The target is a HicB family protein from Variovorax.

Target sequence: MRHSQKHRGKTIVVHARHREHRHGYAWTYSVEELPAIAGCGITGDDPGAREIALRQAMCAARRAIDQLDEARIPPGGGTPGLAMG

Starting nanobody, numbered sequentially along the chain: QVQLQESGGGLVQAGGSLRLSCAASGNIDSNYSLGWYRQAPGKEREFVAGISSKGTLYADSVKGRFTISRDNAKNTVYLQMNSLKPEDTAVYYCAAFDRRLPEFYWGQGTQVTVSS

Here is the predicted structure of the unmutated complex.
């Protein structure tokens, strides 16, 4: 399942899929304009875990893009949400 | 499939330098990106540097000190680490990412320890 979002002029693409024979979801993010950066992580198997995985992937991607542009004042300041792998 | 093997880690004094290597086996085409990630004890794995057909990227914390490069003939990616600091201490992982699947492939990691 594929979702995308614009952030600071970059197109984030996220994926999440259920881990066969294991608990939870595996997620990835990538950035279409910056193919040199990507990330991945996992979640638990709680209700709504797929939505949590997609949110984590999106938060991780937004944080990664912000850290590439840190010479400018970043929006919001802090790290939002559950951007852990 | 892609297999990755890191080398070049070790113990180094602050201010020193190390060069990490990542040898890739298998077919790497233009749809892959290659990169370095690191994980310090008690912390999450973080992006360090990446390289693709569209160029290179660096985390802000290493920009100006670390340089990623690629030798296509040897199918090897390097991370030149200069002006090392104790906070650079971590296990460094090489990774390949296939955007089409998508799929990550990871090396085993190599320890870098920077002492004062």

Every structure described here, like every gain or loss, is a computational estimate rather than a measurement.

## Trial 1: S52L and Y58F

Both replacements fall in the binder's CDR2, where S52 rests against target P35 and A36 and Y58 grazes target L68. The pair is predicted to destabilize the complex greatly, so the starting design remains the reference, the best design so far. No reliable binding pose emerges. Leucine may crowd the target loop, but its effect cannot be separated from the loss of the tyrosine hydroxyl.

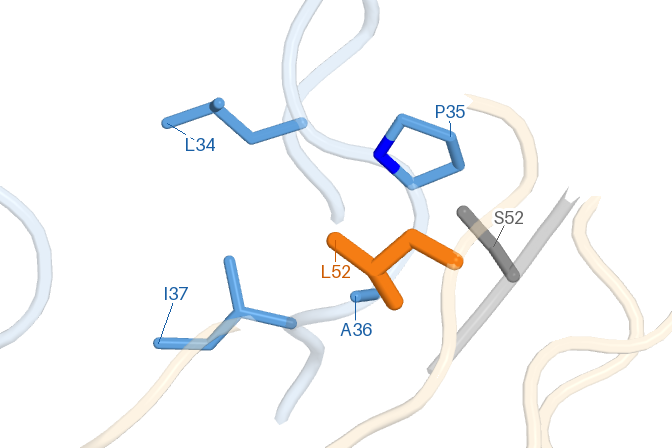
S52L overlaid on the reference pose, with the old side chain gray, the new one orange and target L34 to I37 blue. The close-ups each come from a single predicted structure, whose polar contacts are dashed; a bond that most other predictions lack is treated as absent in the text.

## Trial 2: L57Y

Binder L57, in CDR2, lies against target L34, A36, I37 and L68. With tyrosine there, the nanobody is far less likely to bind, by the model, and its placement becomes uncertain. This nonpolar patch probably fits leucine better than a longer ring with a polar tip.

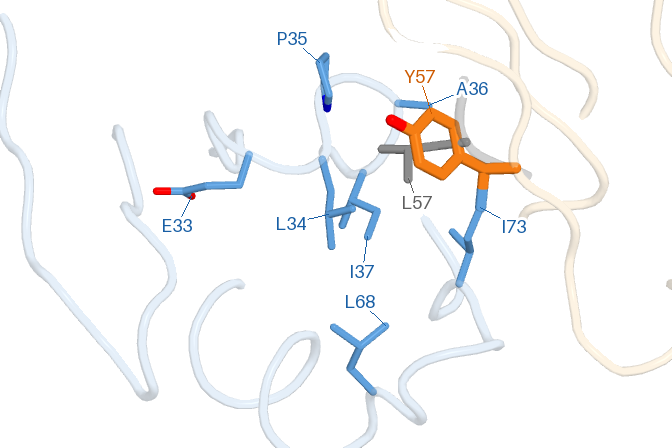
L57Y beside target L34, A36, I37 and L68.

## Trial 3: G50A

This replacement adds a methyl group to CDR2 residue G50, which only brushes target A36. The predicted result is a large destabilization, with no dependable pose. There may be no room for a side chain, or the backbone may need glycine's flexibility.

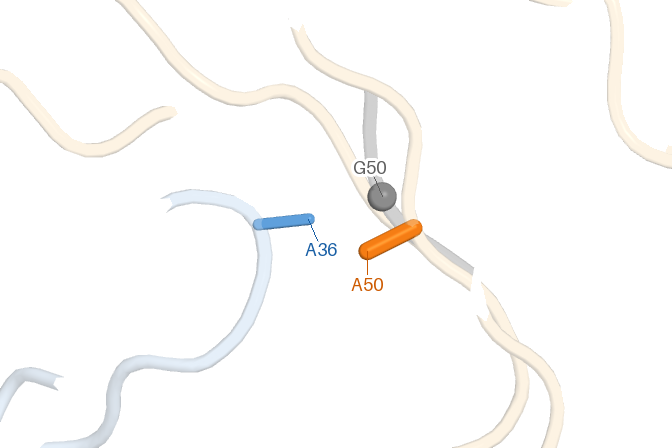
G50A next to target A36.

## Trial 4: R99F

In CDR3, R99 makes glancing contact with target S30, V31, E32 and P35. Phenylalanine is predicted to destabilize the complex severely. The variant cannot be placed reliably, and arginine's faint contacts do not explain so large a loss.

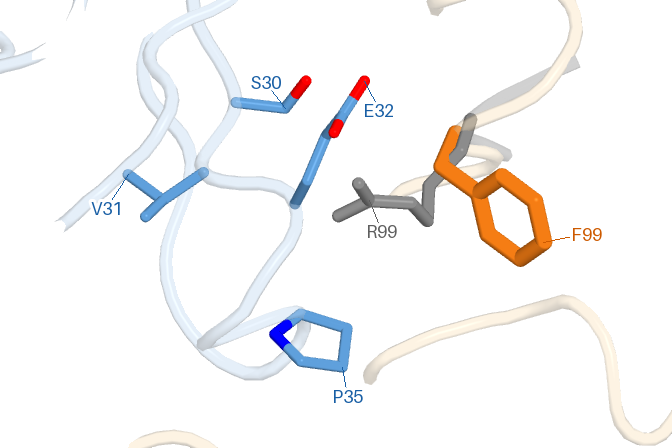
R99F overlaid on the reference pose, near target S30, V31, E32 and P35.

## Trial 5: L57V and R99M

Valine shortens binder L57, which touches target L34, A36, I37 and L68, while methionine removes the charge of binder R99 near target E32. By the model, binding becomes much less likely, and the pose is unresolved. Valine may fall short of the nonpolar patch, though either replacement could be responsible.

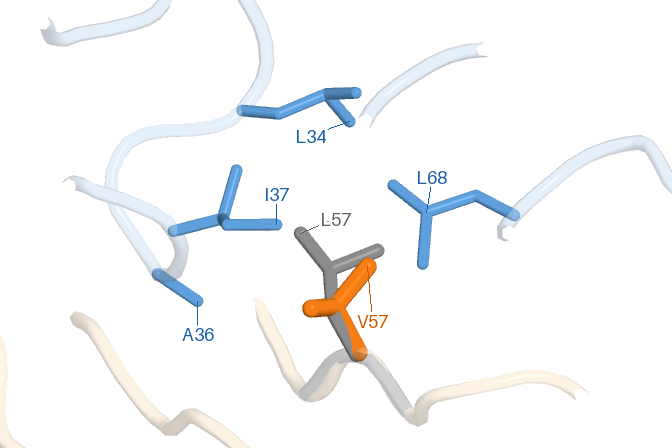
L57V overlaid on the reference pose, with target L34, A36, I37 and L68.

## Trial 6: S33M

CDR1 residue S33 hydrogen-bonds to the backbone of target P35. Replacing it with methionine is predicted to destabilize the complex sharply. No trustworthy pose results, plausibly because methionine lacks the hydroxyl and needs more space.

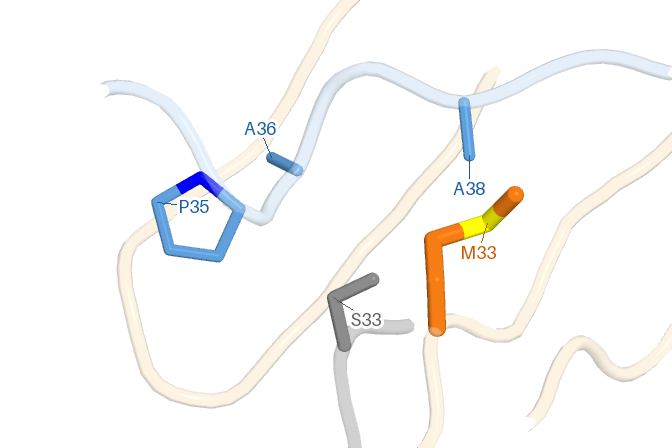
S33M near target P35, A36 and A38.

## Trial 7: A59L and R99H

Binder A59, in CDR2, just reaches target L68, and binder R99 skims target S30 to E32 and P35. Together, leucine and histidine are predicted to stabilize the complex greatly, and both enter the reference.

Binder L59 now rests against Q67 on the target helix. Binder H99 lies against target P35 and hydrogen-bonds to its backbone. Two marginal contacts thus become definite ones, which probably explains the gain, although neither replacement can be credited alone.

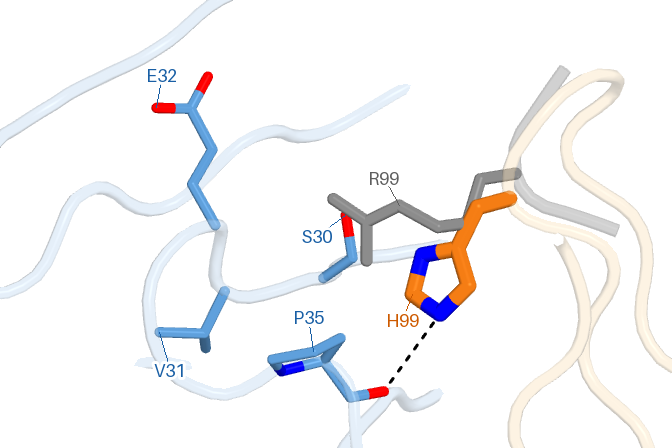
R99H with target S30, V31, E32 and P35.

## Trial 8: S33M

Methionine is now tried with L59 and H99 in place, where binder S33 bonds to the backbone of target P35 and also touches target A36. The model again finds binding far less likely and settles on no pose. The contacts gained elsewhere apparently cannot make up for losing serine.

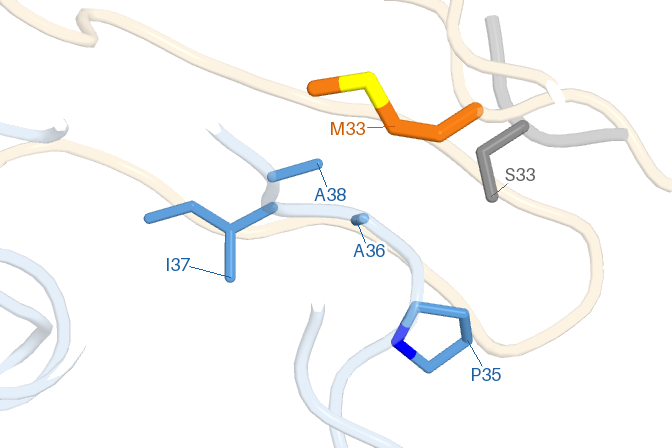
S33M alongside target P35 to A38.

## Trial 9: S33I and F104H

Isoleucine removes the binder S33 hydroxyl that bonds to target P35. Histidine replaces CDR3 residue F104, which covers target A38, G39 and C40. A large destabilization is predicted, without a reliable pose. The lost hydrogen bond and a more polar ring on a largely nonpolar surface could both contribute.

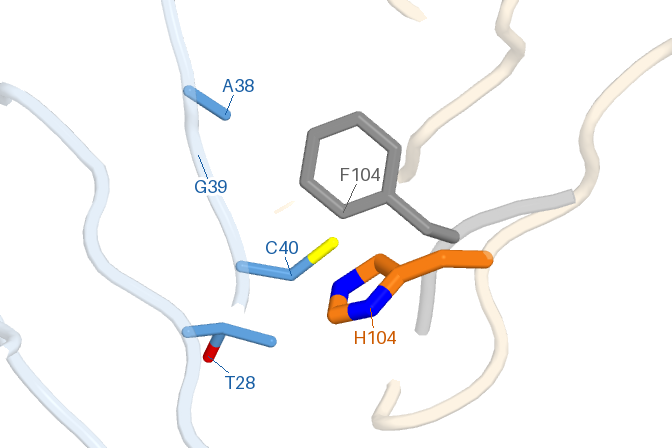
F104H overlaid on the reference pose, with target T28 and A38 to C40.

## Trial 10: S52D

Aspartate brings a negative charge to binder position 52, where serine touches target P35 and A36. The variant is less likely to bind, by the model, and is not kept.

Binder D52 retains both contacts, adding a hydrogen bond to the backbone of target A36 and a salt bridge to target R72. Binder Y58 also gains a backbone-to-backbone hydrogen bond with target D69. These additions do not explain the decline; perhaps stripping water from the carboxylate costs more than they return.

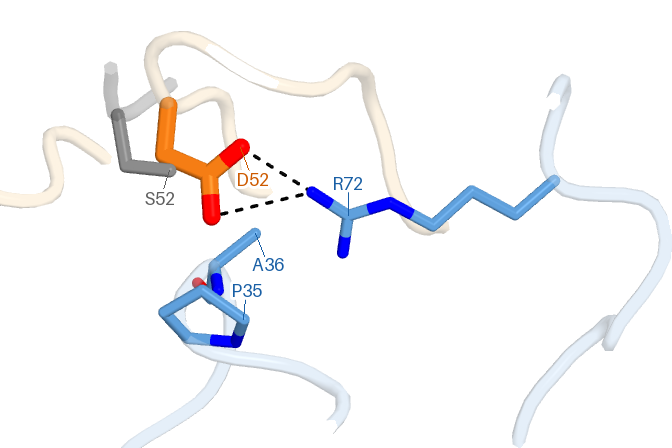
S52D with target P35, A36 and R72.

## Trial 11: G50W and F104N

Tryptophan replaces binder G50 beside target A36, and asparagine replaces the binder F104 ring over target A38 to C40. The combination is predicted to be strongly destabilizing and leaves the pose undetermined. It may overfill one site while emptying the other.

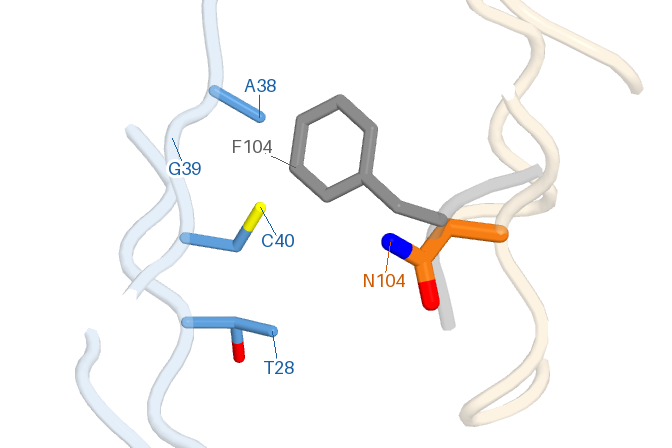
F104N overlaid on the reference pose, near target T28 and A38 to C40.

## Trial 12: L59F

Binder L59 leans on target Q67. Phenylalanine here is predicted to stabilize the complex, so the reference now carries F59 and H99.

The ring contacts target I37, A64, Q67 and L68, while binder framework residue F47 loses its contact with target L68. The broader side chain probably helps by spanning the target's loop and helix. Because this replacement comes alone, the gain can be assigned to it.

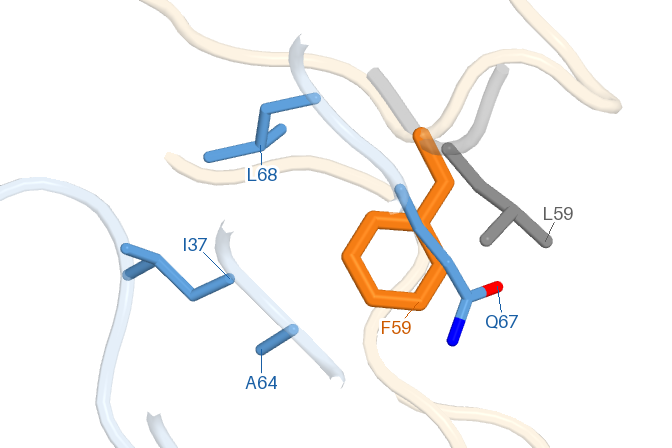
L59F among target I37, A64, Q67 and L68.

## Trial 13: E103D and F104W

In the reference CDR3, E103 only grazes target R17, while F104 covers target A38 to C40. Shortening the acid and enlarging the ring makes binding far less likely, by the model. No clear pose is found. Tryptophan may be too bulky, but its effect is not isolated.

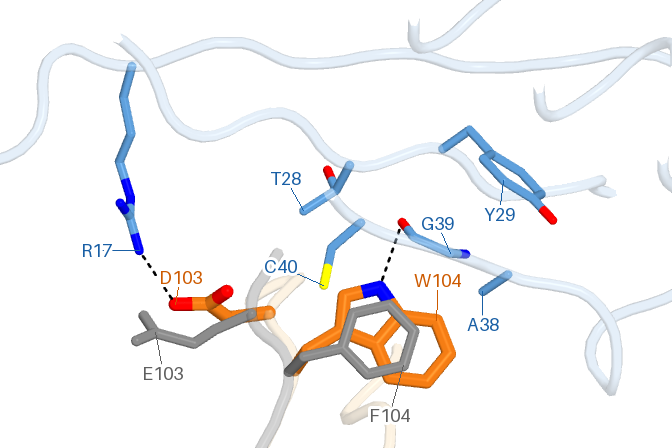
E103D and F104W with target R17, T28 and A38 to C40.

## Trial 14: F104Y

Tyrosine adds just a hydroxyl to the binder ring lying over target A38, G39 and C40. The complex is predicted to be greatly destabilized, with no dependable arrangement. A snug nonpolar site that tolerates little change in shape or polarity would explain this, and would fit the histidine, asparagine and tryptophan variants too.

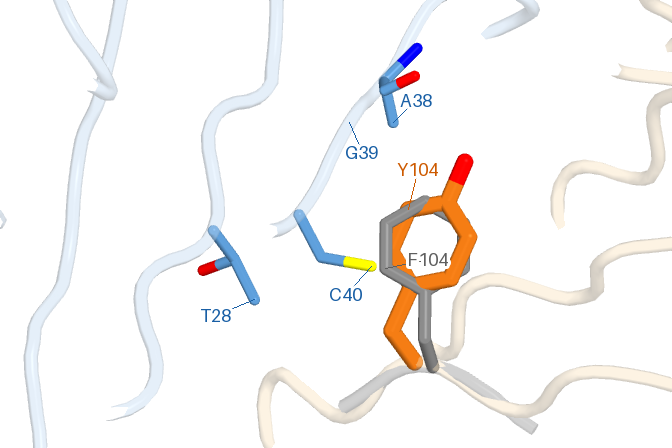
F104Y beside target T28 and A38 to C40.

## Trial 15: F97N

CDR3 residue F97 sits against T28 and S30 on a target strand, as well as target A38. Asparagine leaves the nanobody much less likely to bind, by the model, and without a reliable pose. Although two of these neighbors are polar, a small amide probably cannot replace the ring's broad contact.

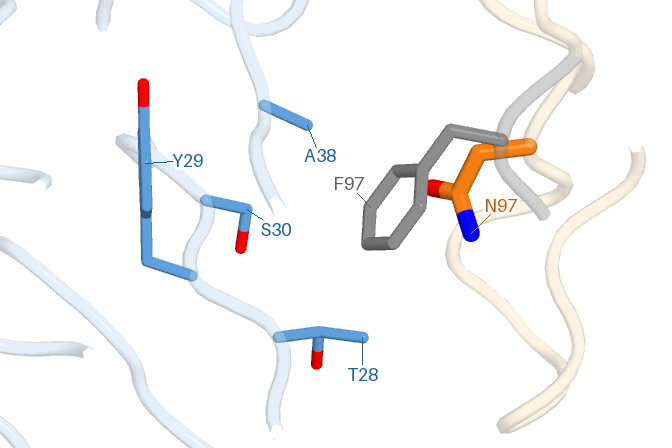
F97N overlaid on the reference pose, with target T28, S30 and A38.

## Trial 16: G50E and L101F

Binder G50 lies close to target A36, and CDR3 residue L101 hydrogen-bonds through its backbone to target R17. These replacements are predicted to destabilize the complex heavily, and the pose is uncertain. Given the alanine result at position 50, glutamate is the likelier cause; the effect of L101F alone is unknown.

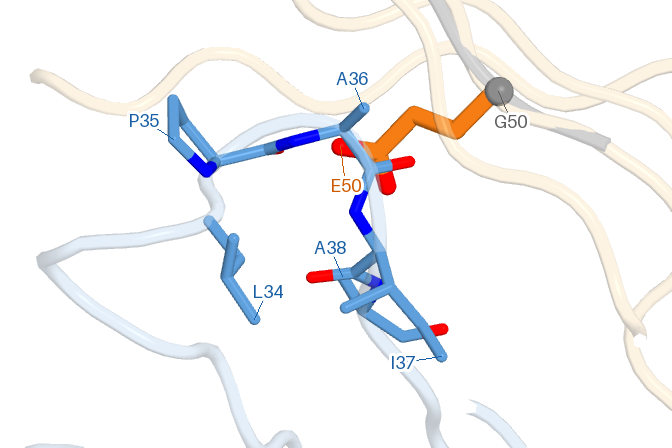
G50E overlaid on the reference pose, beside target L34 to A38.

## Trial 17: S33D

Aspartate replaces binder S33, a hydrogen-bond partner of the target P35 backbone. Binding becomes far less likely, by the model, with no convincing pose. Proline's backbone offers only a carbonyl acceptor, and charged aspartate, like methionine and isoleucine, has no side-chain donor. That shared lack may explain why all three fare poorly.

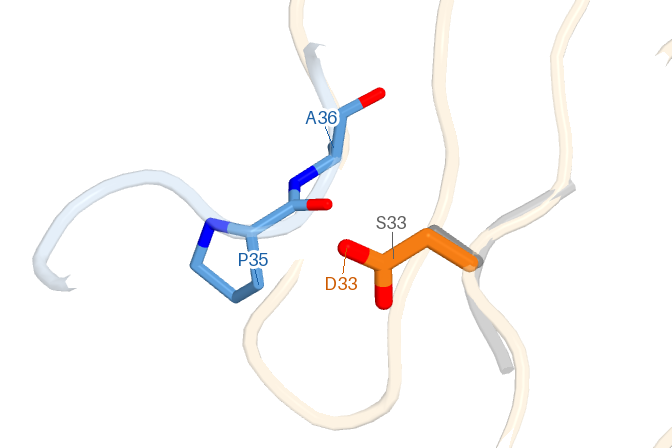
S33D overlaid on the reference pose, near target P35 and A36.

## Trial 18: S52Y and L101E

Binder S52 touches target P35 and A36, while the backbone of binder L101 bonds to target R17. Introducing tyrosine and glutamate is predicted to destabilize the complex greatly, so neither is kept.

Binder Y52 still touches the same residues, but binder E101 scarcely reaches target R17 despite their opposite charges. Binder K54 loses target P35, and binder F59 loses target I37. Tyrosine's bulk may displace CDR2, though the lost hydrogen bond could matter as well.

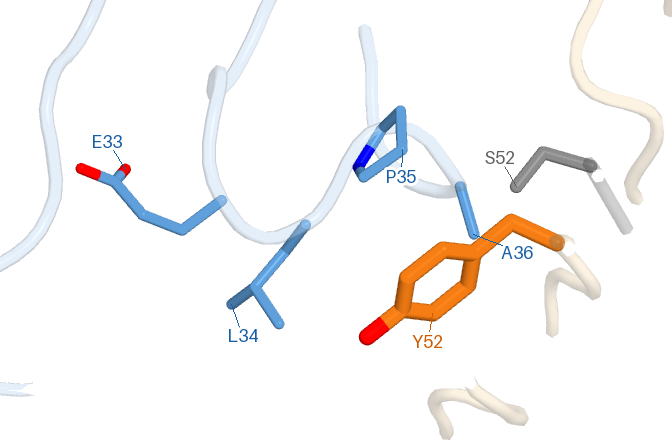
S52Y beside target E33 to A36.

## The resulting design

The best design carries A59F and R99H relative to the start. It is far more likely to bind, by the model, and its interface is predicted with confidence.

Final sequence: QVQLQESGGGLVQAGGSLRLSCAASGNIDSNYSLGWYRQAPGKEREFVAGISSKGTLYFDSVKGRFTISRDNAKNTVYLQMNSLKPEDTAVYYCAAFDHRLPEFYWGQGTQVTVSS

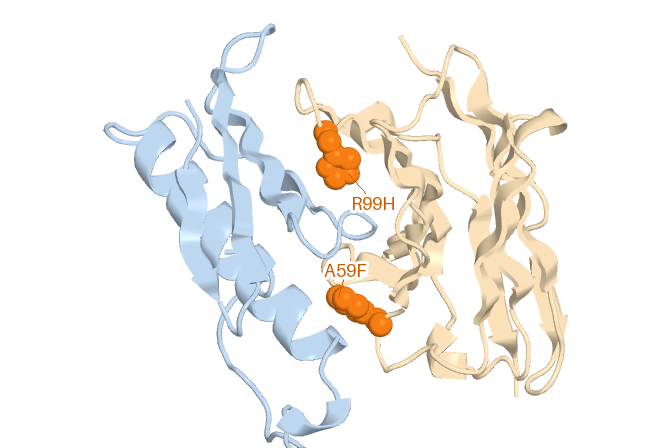
The final complex, with the target pale blue, the binder pale orange and the A59F and R99H side chains as orange spheres.

## What this target wants

The predictions favor a binder that fits closely around the target loop from L34 to A38 and hydrogen-bonds to its backbone. Binder S33 and H99 do this at target P35, and framework Y37 does it at target A38. Histidine's own contribution remains uncertain because it arrives in a pair.

Around these bonds, the model prefers well-fitted nonpolar side chains: binder L57 and F59 spanning the target's loop and helix, and binder F97 and F104 against its strands. Position 59 is the one place where added bulk alone brings a predicted gain. At the edges, the backbones of binder L101 and P102 bond to target R17, binder D60 pairs backbones with target Q67, and binder K63 forms a salt bridge with target E70.

The predictions also favor keeping binder G50 and S52. They argue against even a methyl at 50, an acid at 52, losing the hydroxyl at 33, tyrosine at 57 or 104, a small amide at 97 and phenylalanine at 99. Extra polar contacts are not enough to justify a replacement, since S52D gains them and is still predicted to destabilize the complex.